Q: A tyrosine on a strand of the PemK-like protein from the Terrabacteria group lies beneath the third heavy-chain loop of an antibody Fv. What suits this site?

The target is: MTSEDGPGPWEIWHARFDFSDGKGYKYRPVVVVGREEDGSLVMMVTSATNKLQLPHDYPIRHWEKVGLQKPSIARADRIARIPTDYLGTAGYIGRLDEEDRAALVVVLREIAEG

The starting binder is: VH: EVQLVQSGAEVKKPGSSVKVSCKASGGIFKFYAYSWVRQAPGQGLEWMGVINANNGRTNYAQKFQGRVTITADESTSTAYMELSSLRSEDTAVYYCARLKFSEYSPYLAYWGQGTLVTVSS VL: NFMLTQPHSVSESPGKTVTISCTRSSGSIESNYVQWYQQRPGSAPTTVIYEDNKRPSGVPDRFSGSIDSSSNSASLTISGLKTEDEADYYCQSDGKGPRYLVFGGGTKLTVL

Co-folded model of the target and the binder:
């Protein structure tokens, strides 16, 4: 028996993404930022080390503490809607630290306003 | 190196419960998910469920829903599987396994040695 | 949910090639990657193929995996058979990431 419904905001998960040609898929780390009906809104996370390539890339300060294996960037410009079922139980990584959450709220507000 | 060491064999009576332990080493325990898989004598592998050790969330195969409880104890780096209301057909070797996320998908990369549970009167 | 069906047993001579099939009952075999596990008698399973056709470190290249969309099946092929390859082999896939693991019924490989 499970006591949990689904992923919550600011949680970091391995999430499944289908390739656009429908032939295969990949798991990528994401930050959950919201939910719409049967889907989850997720922000892409990357360990790319040359790093801030998009205007709203955010280097996660406390990445190791929350279970990420490498220094990681949250790509606030890269938000996708995926089926919530693509966030399976085994894929939970951790939840963003309060400092990182506060910083990302500011970043997301800037995107919405500009 | 990753090691999963399970508790020893058990003999149980019908109607009782068994709790099998799986002590993990190699990495930070809470950053992983652990599955339990059983195998009755002469039979194939049967997935029972999974726990994410970081948040304690579980998912169970429908066949075992209501009888299985999977838990994790960070302080001892140990996952547990408890099966209640035992019947003779629950006689099996019970394995724990740790998932590894490759770049594309998870798979059961590391297995414990197995724990034989015999249910007999 | 779906089932994965394997032949109950296969046999072949040392040095030859054997192929073990794994047929998915509903939905496309391409929807979820297939893993293959080897289990020798008295031992825990070990992974020989993951993500359809990839080998973990230490697995010989005579083990290969493939997908056939037209028959909706996966296959494990073992070339240059050795007597130590005698084991049970299980295919495995999942439906929603690691949320539900589905194993095939297993295939006993006998090397004569």
């Amino acid at each position: 028996m499970t006591s949990e419904d689904g992923p919550g905001p600011w949680e970091i998960w391995h999430a499944r993404f289908d390739f656009s040609d429908g032939k295969g898929y990949k798991y990528r780390p994401v930050v959950v930022v919201g939910r719409e009906e049967d889907g989850s809104l997720v922000m892409m996370v990357t360990s790319a080390t040359n790093k801030l390539q998009l205007p709203h890339d955010y280097p996660i300060r406390h990445w190791e503490k929350v279970g990420l294996q490498k220094p990681s960037i949250a790509r606030a410009d890269r938000i996708a809607r995926i089926p919530t079922d693509y966030l399976g139980t085994a894929g939970y990584i951790g939840r963003l630290d309060e400092e990182d959450r506060a910083a990302l709220v500011v970043v997301l507000r800037e995107i919405a306003e500009g | 190196e990753v090691q999963l060491v399970q508790s020893g064999a058990e003999v149980k009576k019908p109607g009782s419960s068994v709790k099998v332990s799986c002590k993990a080493s190699g990495g930070i325990f809470k950053f992983y998910a652990y599955s339990w898989v059983r195998q009755a004598p002469g039979q194939g592998l049967e997935w029972m469920g999974v726990i994410n050790a970081n948040n304690g969330r579980t998912n169970y195969a429908q066949k075992f829903q209501g009888r299985v409880t999977i838990t994790a104890d960070e302080s001892t780096s140990t996952a547990y599987m408890e099966l209640s209301s035992l019947r003779s057909e629950d006689t099996a070797v019970y394995y724990c396994a740790r998932l590894k996320f490759s770049e594309y998908s998870p798979y059961l990369a590391y297995w414990g040695q197995g724990t034989l549970v015999t249910v007999s009167s | 949910n779906f089932m994965l069906t394997q032949p109950h047993s296969v046999s072949e001579s040392p040095g030859k090639t054997v192929t073990i099939s794994c047929t998915r009952s509903s939905g496309s075999i391409e929807s979820n990657y297939v893993q293959w596990y080897q289990q020798r008698p008295g031992s825990a399973p070990t992974t020989v193929i993951y993500e359809d056709n990839k080998r973990p470190s230490g697995v010989p290249d005579r083990f290969s995996g493939s997908i056939d969309s037209s028959s909706n099946s996966a296959s494990l092929t073992i070339s240059g058979l050795k007597t130590e390859d005698e084991a049970d082999y299980y295919c495995q896939s999942d439906g929603k990431g690691p949320r539900y693991l589905v194993f095939g019924g297993g295939t006993k490989l006998t090397v004569l």

A: Every structure and binding effect here is computed, and none is measured. HC and LC mark the binder's heavy and light chains, each numbered sequentially.

Q: Round 1 changes HC F to H at position 31, HC E to D at 103 and LC Y to P at 33. HC F31 rests on target V66 and G67, HC E103 makes a salt bridge with target K26 and a backbone hydrogen bond with Y27, and LC Y33 hydrogen-bonds to target Y25. Would I regret ordering this?

A: Probably; predicted binding gets far worse, so the start remains the running best. No reliable pose emerges to show which edit is responsible.

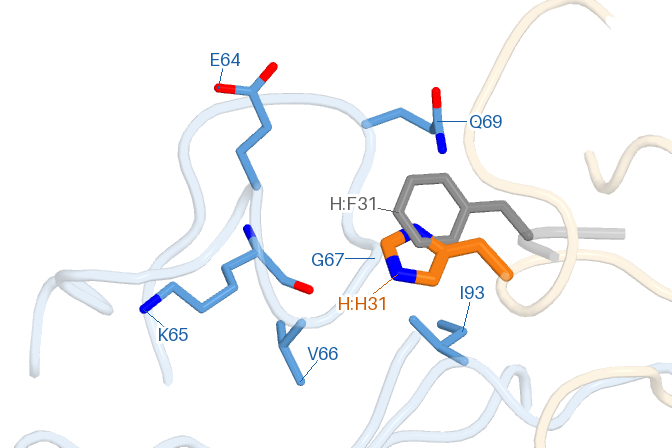
HC F to H at 31 near target V66 and G67, with the old side chain gray, the new orange and target residues blue. These views use one predicted model apiece and draw its polar contacts as dashes; some don't hold up in repeat predictions, and the text doesn't count them.

Q: HC N54 touches target Y92 and hydrogen-bonds to the I93 backbone. Is predicted binding gained or reduced with N to D at position 54?

A: Reduced, in the prediction, so the edit is dropped. The pose is uncertain, but a negative charge may sit poorly beside the target's backbone carbonyls.

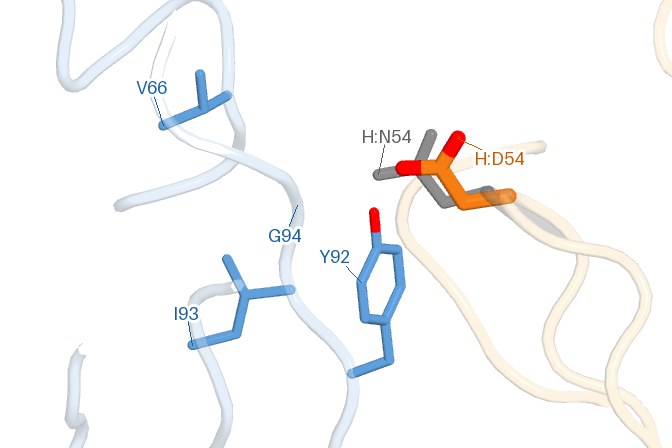
HC N to D at 54, near target Y92 and I93.

Q: LC E30 has no lasting target contact. Is weaker binding predicted with E to R at position 30?

A: No, comparable binding is predicted, and the running best stands. LC R30 also finds no steady partner, which may explain the indifference, though LC Y33 now touches target G24.

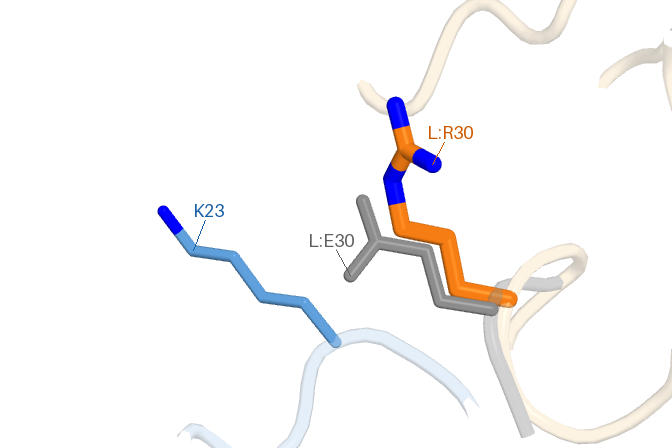
LC E to R at 30, near target K23.

Q: HC N55 leans on target Y92. Is the binder expected to be worse after N to I at position 55?

A: No, it is predicted to bind about the same, and the edit isn't kept. Isoleucine seemingly does the same job against target Y92. HC R57 trades its hydrogen bond to target G6 for contact with D5.

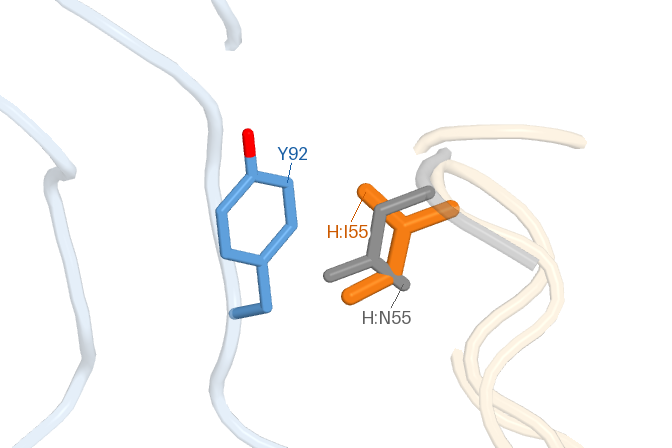
HC N to I at 55, beside target Y92.

Q: Round 5 changes HC F to H at position 31, LC Y to P at 33 and LC G to D at 95. HC F31 touches target V66 and G67, LC Y33 holds target Y25, and LC G95 has no steady contact. Would I regret this order?

A: Not really; predicted binding is about unchanged, and the start stays. HC H31 keeps only target G67, and LC P33 touches target Y25 without hydrogen bonds. This casts suspicion on HC D103 in round 1, unless LC D95 compensates here.

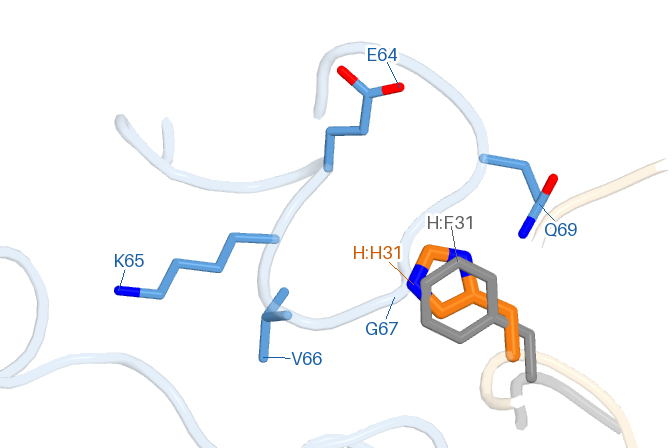
HC F to H at 31, near target V66 and G67.

Q: HC N52 nestles against target T89 and Y92, hydrogen-bonding to their backbones, while LC D94 grazes target Y25. Is modelled binding gained or reduced with HC N to Y at position 52 and LC D to T at 94?

A: Greatly reduced, by prediction, and neither is kept. There is no trustworthy pose, but tyrosine may be too bulky for the asparagine's niche.

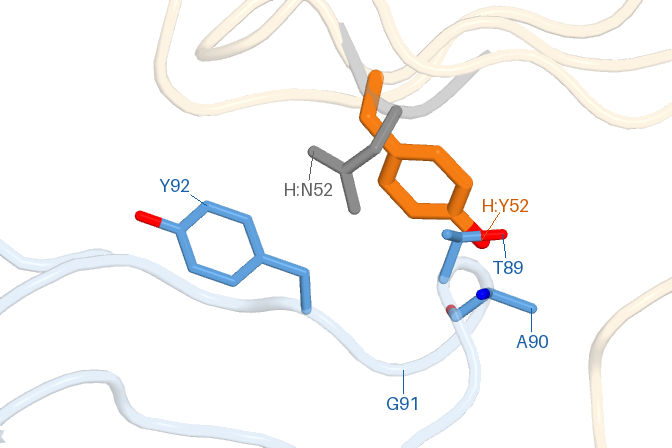
HC N to Y at 52, beside target T89 through Y92.

Q: Is weaker binding expected from HC N to H at position 52 alone, at those same backbone contacts?

A: Yes, far weaker binding is predicted, so asparagine stays. The pose is again unreliable, but this isolates the position. Probably the small amide makes hydrogen bonds that neither ring can reproduce.

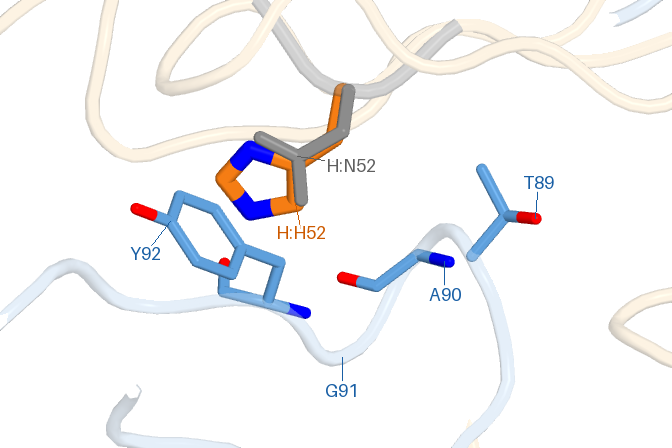
HC N to H at 52, overlaid on the earlier pose beside target T89 through Y92.

Q: Round 8 changes HC F to N at position 31, HC E to D at 103 and LC Y to M at 33, revisiting round 1's contacts with target V66, G67 and Y25 through Y27. Is this predicted to be a worse binder?

A: Yes, it is predicted to bind far worse and is discarded, with no dependable pose. Both variants carrying HC D103 fare badly, so its shorter reach may matter, though that edit never appears alone.

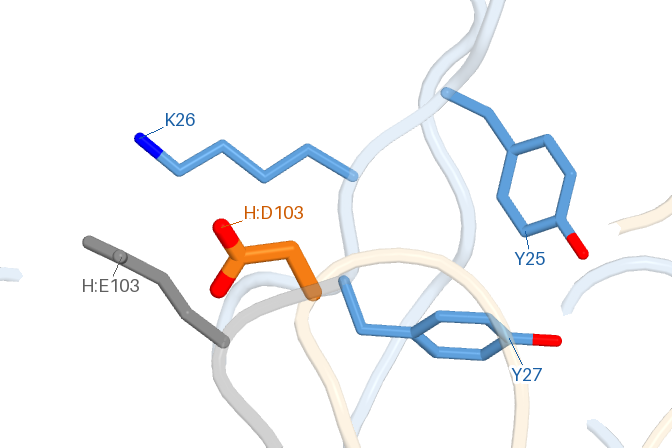
HC E to D at 103, overlaid on the earlier pose near target K26 and Y27.

Q: HC P106 lies against target Y27. Is P to K at position 106 something I'd regret ordering?

A: Probably; modelled binding falls sharply, so proline stays. No convincing pose remains. Proline plausibly both braces the loop and covers the aromatic ring, jobs that suit a flexible, charged lysine poorly.

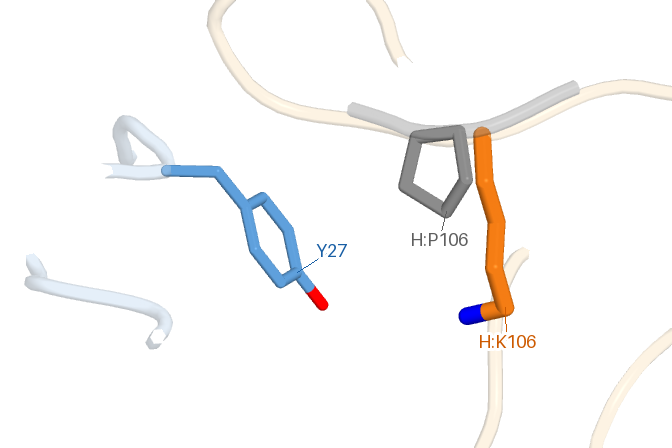
HC P to K at 106, overlaid on the earlier pose beside target Y27.

Q: Round 10 changes HC N to D at position 54, HC Y to F at 104 and HC S to P at 105. The first touches target Y92 and I93, the second F19 and K26, the third Y27. Is predicted binding gained or reduced?

A: Much reduced, as computed, and nothing carries forward. The pose is unresolved. HC D54 is already unfavorable alone, and the added proline may distort the loop.

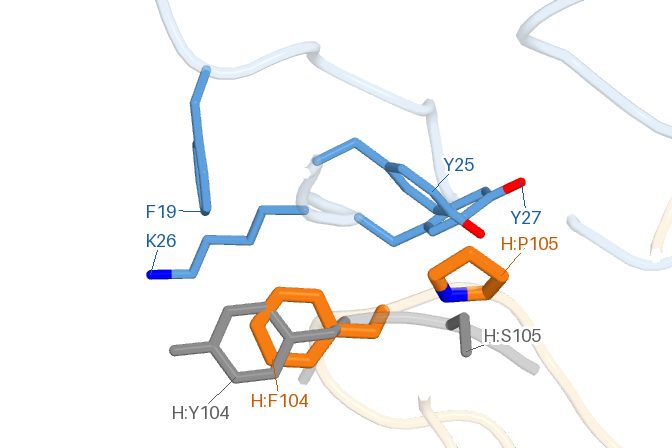
HC Y to F at 104 and S to P at 105, overlaid on the earlier pose near target F19, K26 and Y27.

Q: HC Y104 touches target F19 and K26, while LC G97 has no stable contact. Is weaker binding predicted with HC Y to R at position 104 and LC G to S at 97?

A: No; better binding is predicted, and this becomes the running best. HC R104 keeps target K26 but loses F19, LC S97 still lacks a partner, and LC Y33 gains target G24. These contacts don't clearly explain the gain.

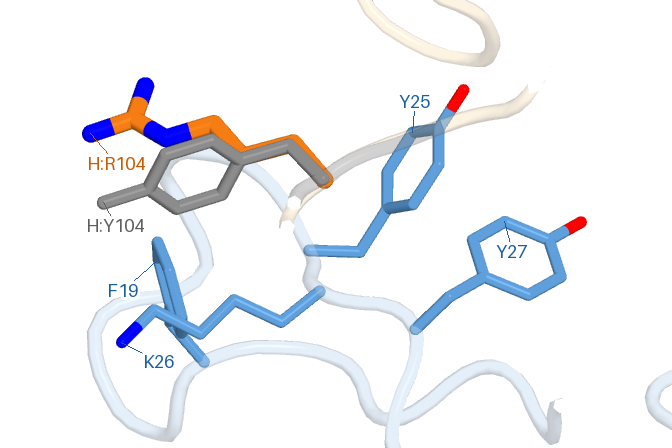
HC Y to R at 104, near target F19 and K26.

Q: HC N54 still touches target Y92 and bonds to the I93 backbone. Is the binder expected to be worse after N to G at position 54?

A: No, it is predicted to bind better, and glycine carries forward. It only brushes target Y92, and HC S105 loses target Y27, so contacts don't account for this. Glycine may let the loop turn with less strain.

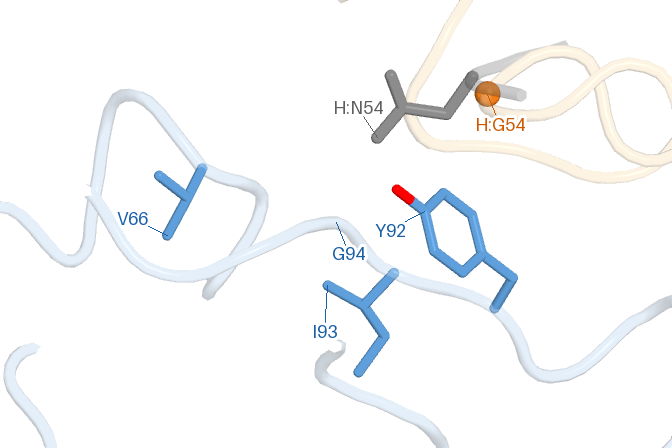
HC N to G at 54, near target Y92 and I93.

Q: Round 13 changes HC I to T at position 28, HC G to N at 54 and LC Y to R at 33. HC I28 has no steady contact, HC G54 grazes target Y92, and LC Y33 holds target Y25. Would I regret ordering it?

A: Probably; predicted binding gets worse, so the running best stands. HC T28 finds no partner, HC N54 regains its old contacts, and LC R33 holds target Y25 without the side-chain hydrogen bond. Undoing the glycine could explain the decline.

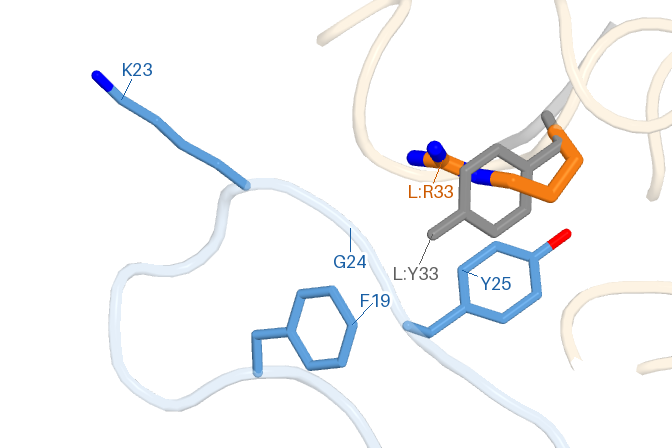
LC Y to R at 33, near target G24 and Y25.

Q: Round 14 changes HC N to L at position 55, LC Y to L at 33 and LC D to A at 94. The first touches target Y92, the second holds Y25, and the third skims Y25 and Y27. Is predicted binding gained or reduced?

A: Sharply reduced, in the model, and all are dropped. HC L55 adds target W13, LC L33 loses the side-chain hydrogen bond, LC A94 loses contact, and HC V50 leaves target T89. Removing polar groups may be costly, but no edit is isolated.

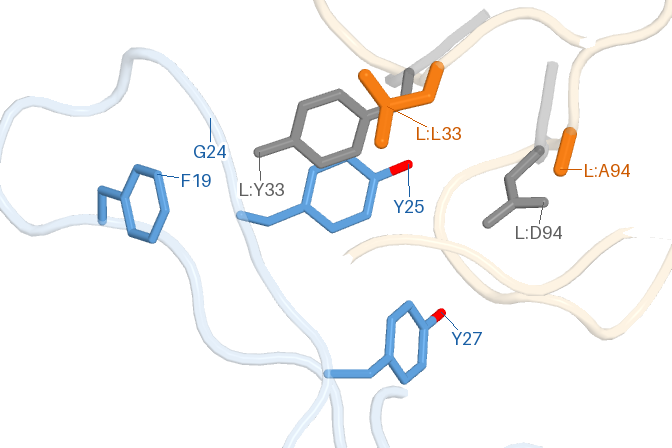
LC Y to L at 33 and D to A at 94, near target Y25 and Y27.

Q: Round 15 changes HC L to I at position 99, LC E to R at 30 and LC Y to R at 33. HC L99 grazes target A90, LC E30 now touches target K23, and LC Y33 holds target Y25. Is weaker binding expected?

A: No; better binding is expected, and all are kept. HC I99 settles against target A90, LC R30 brushes target K23 and Y25, and LC R33 preserves the tyrosine's hydrogen bonding, though HC N59 loses its bond to target T89. Closer packing at target A90 may help, but the credit can't be divided.

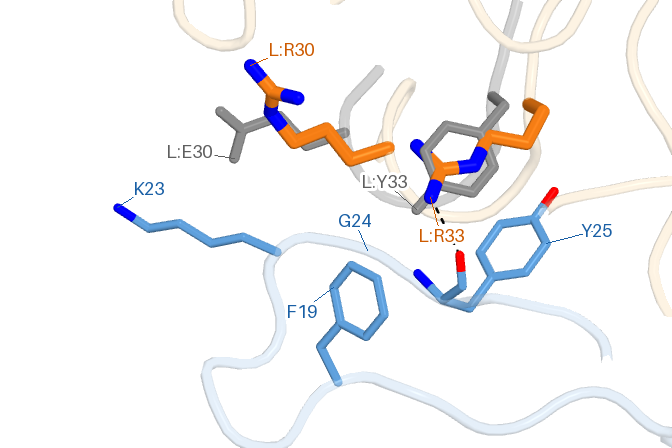
LC Y to R at 33 and E to R at 30, near target K23 and Y25.

Q: Which design is best overall?

A: The one carrying HC G54, I99 and R104 with LC R30, R33 and S97. It is predicted to bind far better than the start, with moderate confidence in the modelled interface.

Its sequence is: VH: EVQLVQSGAEVKKPGSSVKVSCKASGGIFKFYAYSWVRQAPGQGLEWMGVINAGNGRTNYAQKFQGRVTITADESTSTAYMELSSLRSEDTAVYYCARIKFSERSPYLAYWGQGTLVTVSS VL: NFMLTQPHSVSESPGKTVTISCTRSSGSIRSNRVQWYQQRPGSAPTTVIYEDNKRPSGVPDRFSGSIDSSSNSASLTISGLKTEDEADYYCQSDGKSPRYLVFGGGTKLTVL

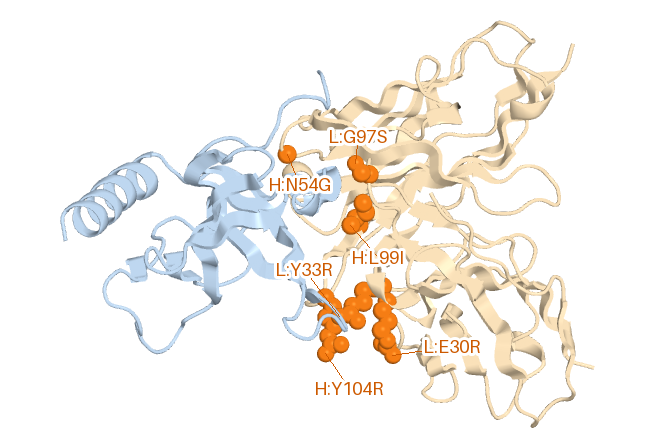
The final complex, with the target pale blue, the binder pale orange and changed side chains as orange spheres.

Q: What does this target want from a binder?

A: Along the target's T89 to Y92 stretch, the predictions favor a small amide at HC 52 for backbone hydrogen bonds and glycine at HC 54. Nonpolar HC A33, I99 and F101 cover target A90.

Along the target's Y25 to Y27 strand, they favor proline at HC 106 and probably glutamate at HC 103, although its salt bridge is absent from the final model. LC 33 is more tolerant, with tyrosine or arginine able to bond to target Y25. Arginine at HC 104, LC 30 and LC 33 accompanies gains only in combination.

The predictions disfavor rings at HC 52, aspartate at HC 54 and lysine at HC 106, and, less certainly, shortening HC E103 or replacing LC D94.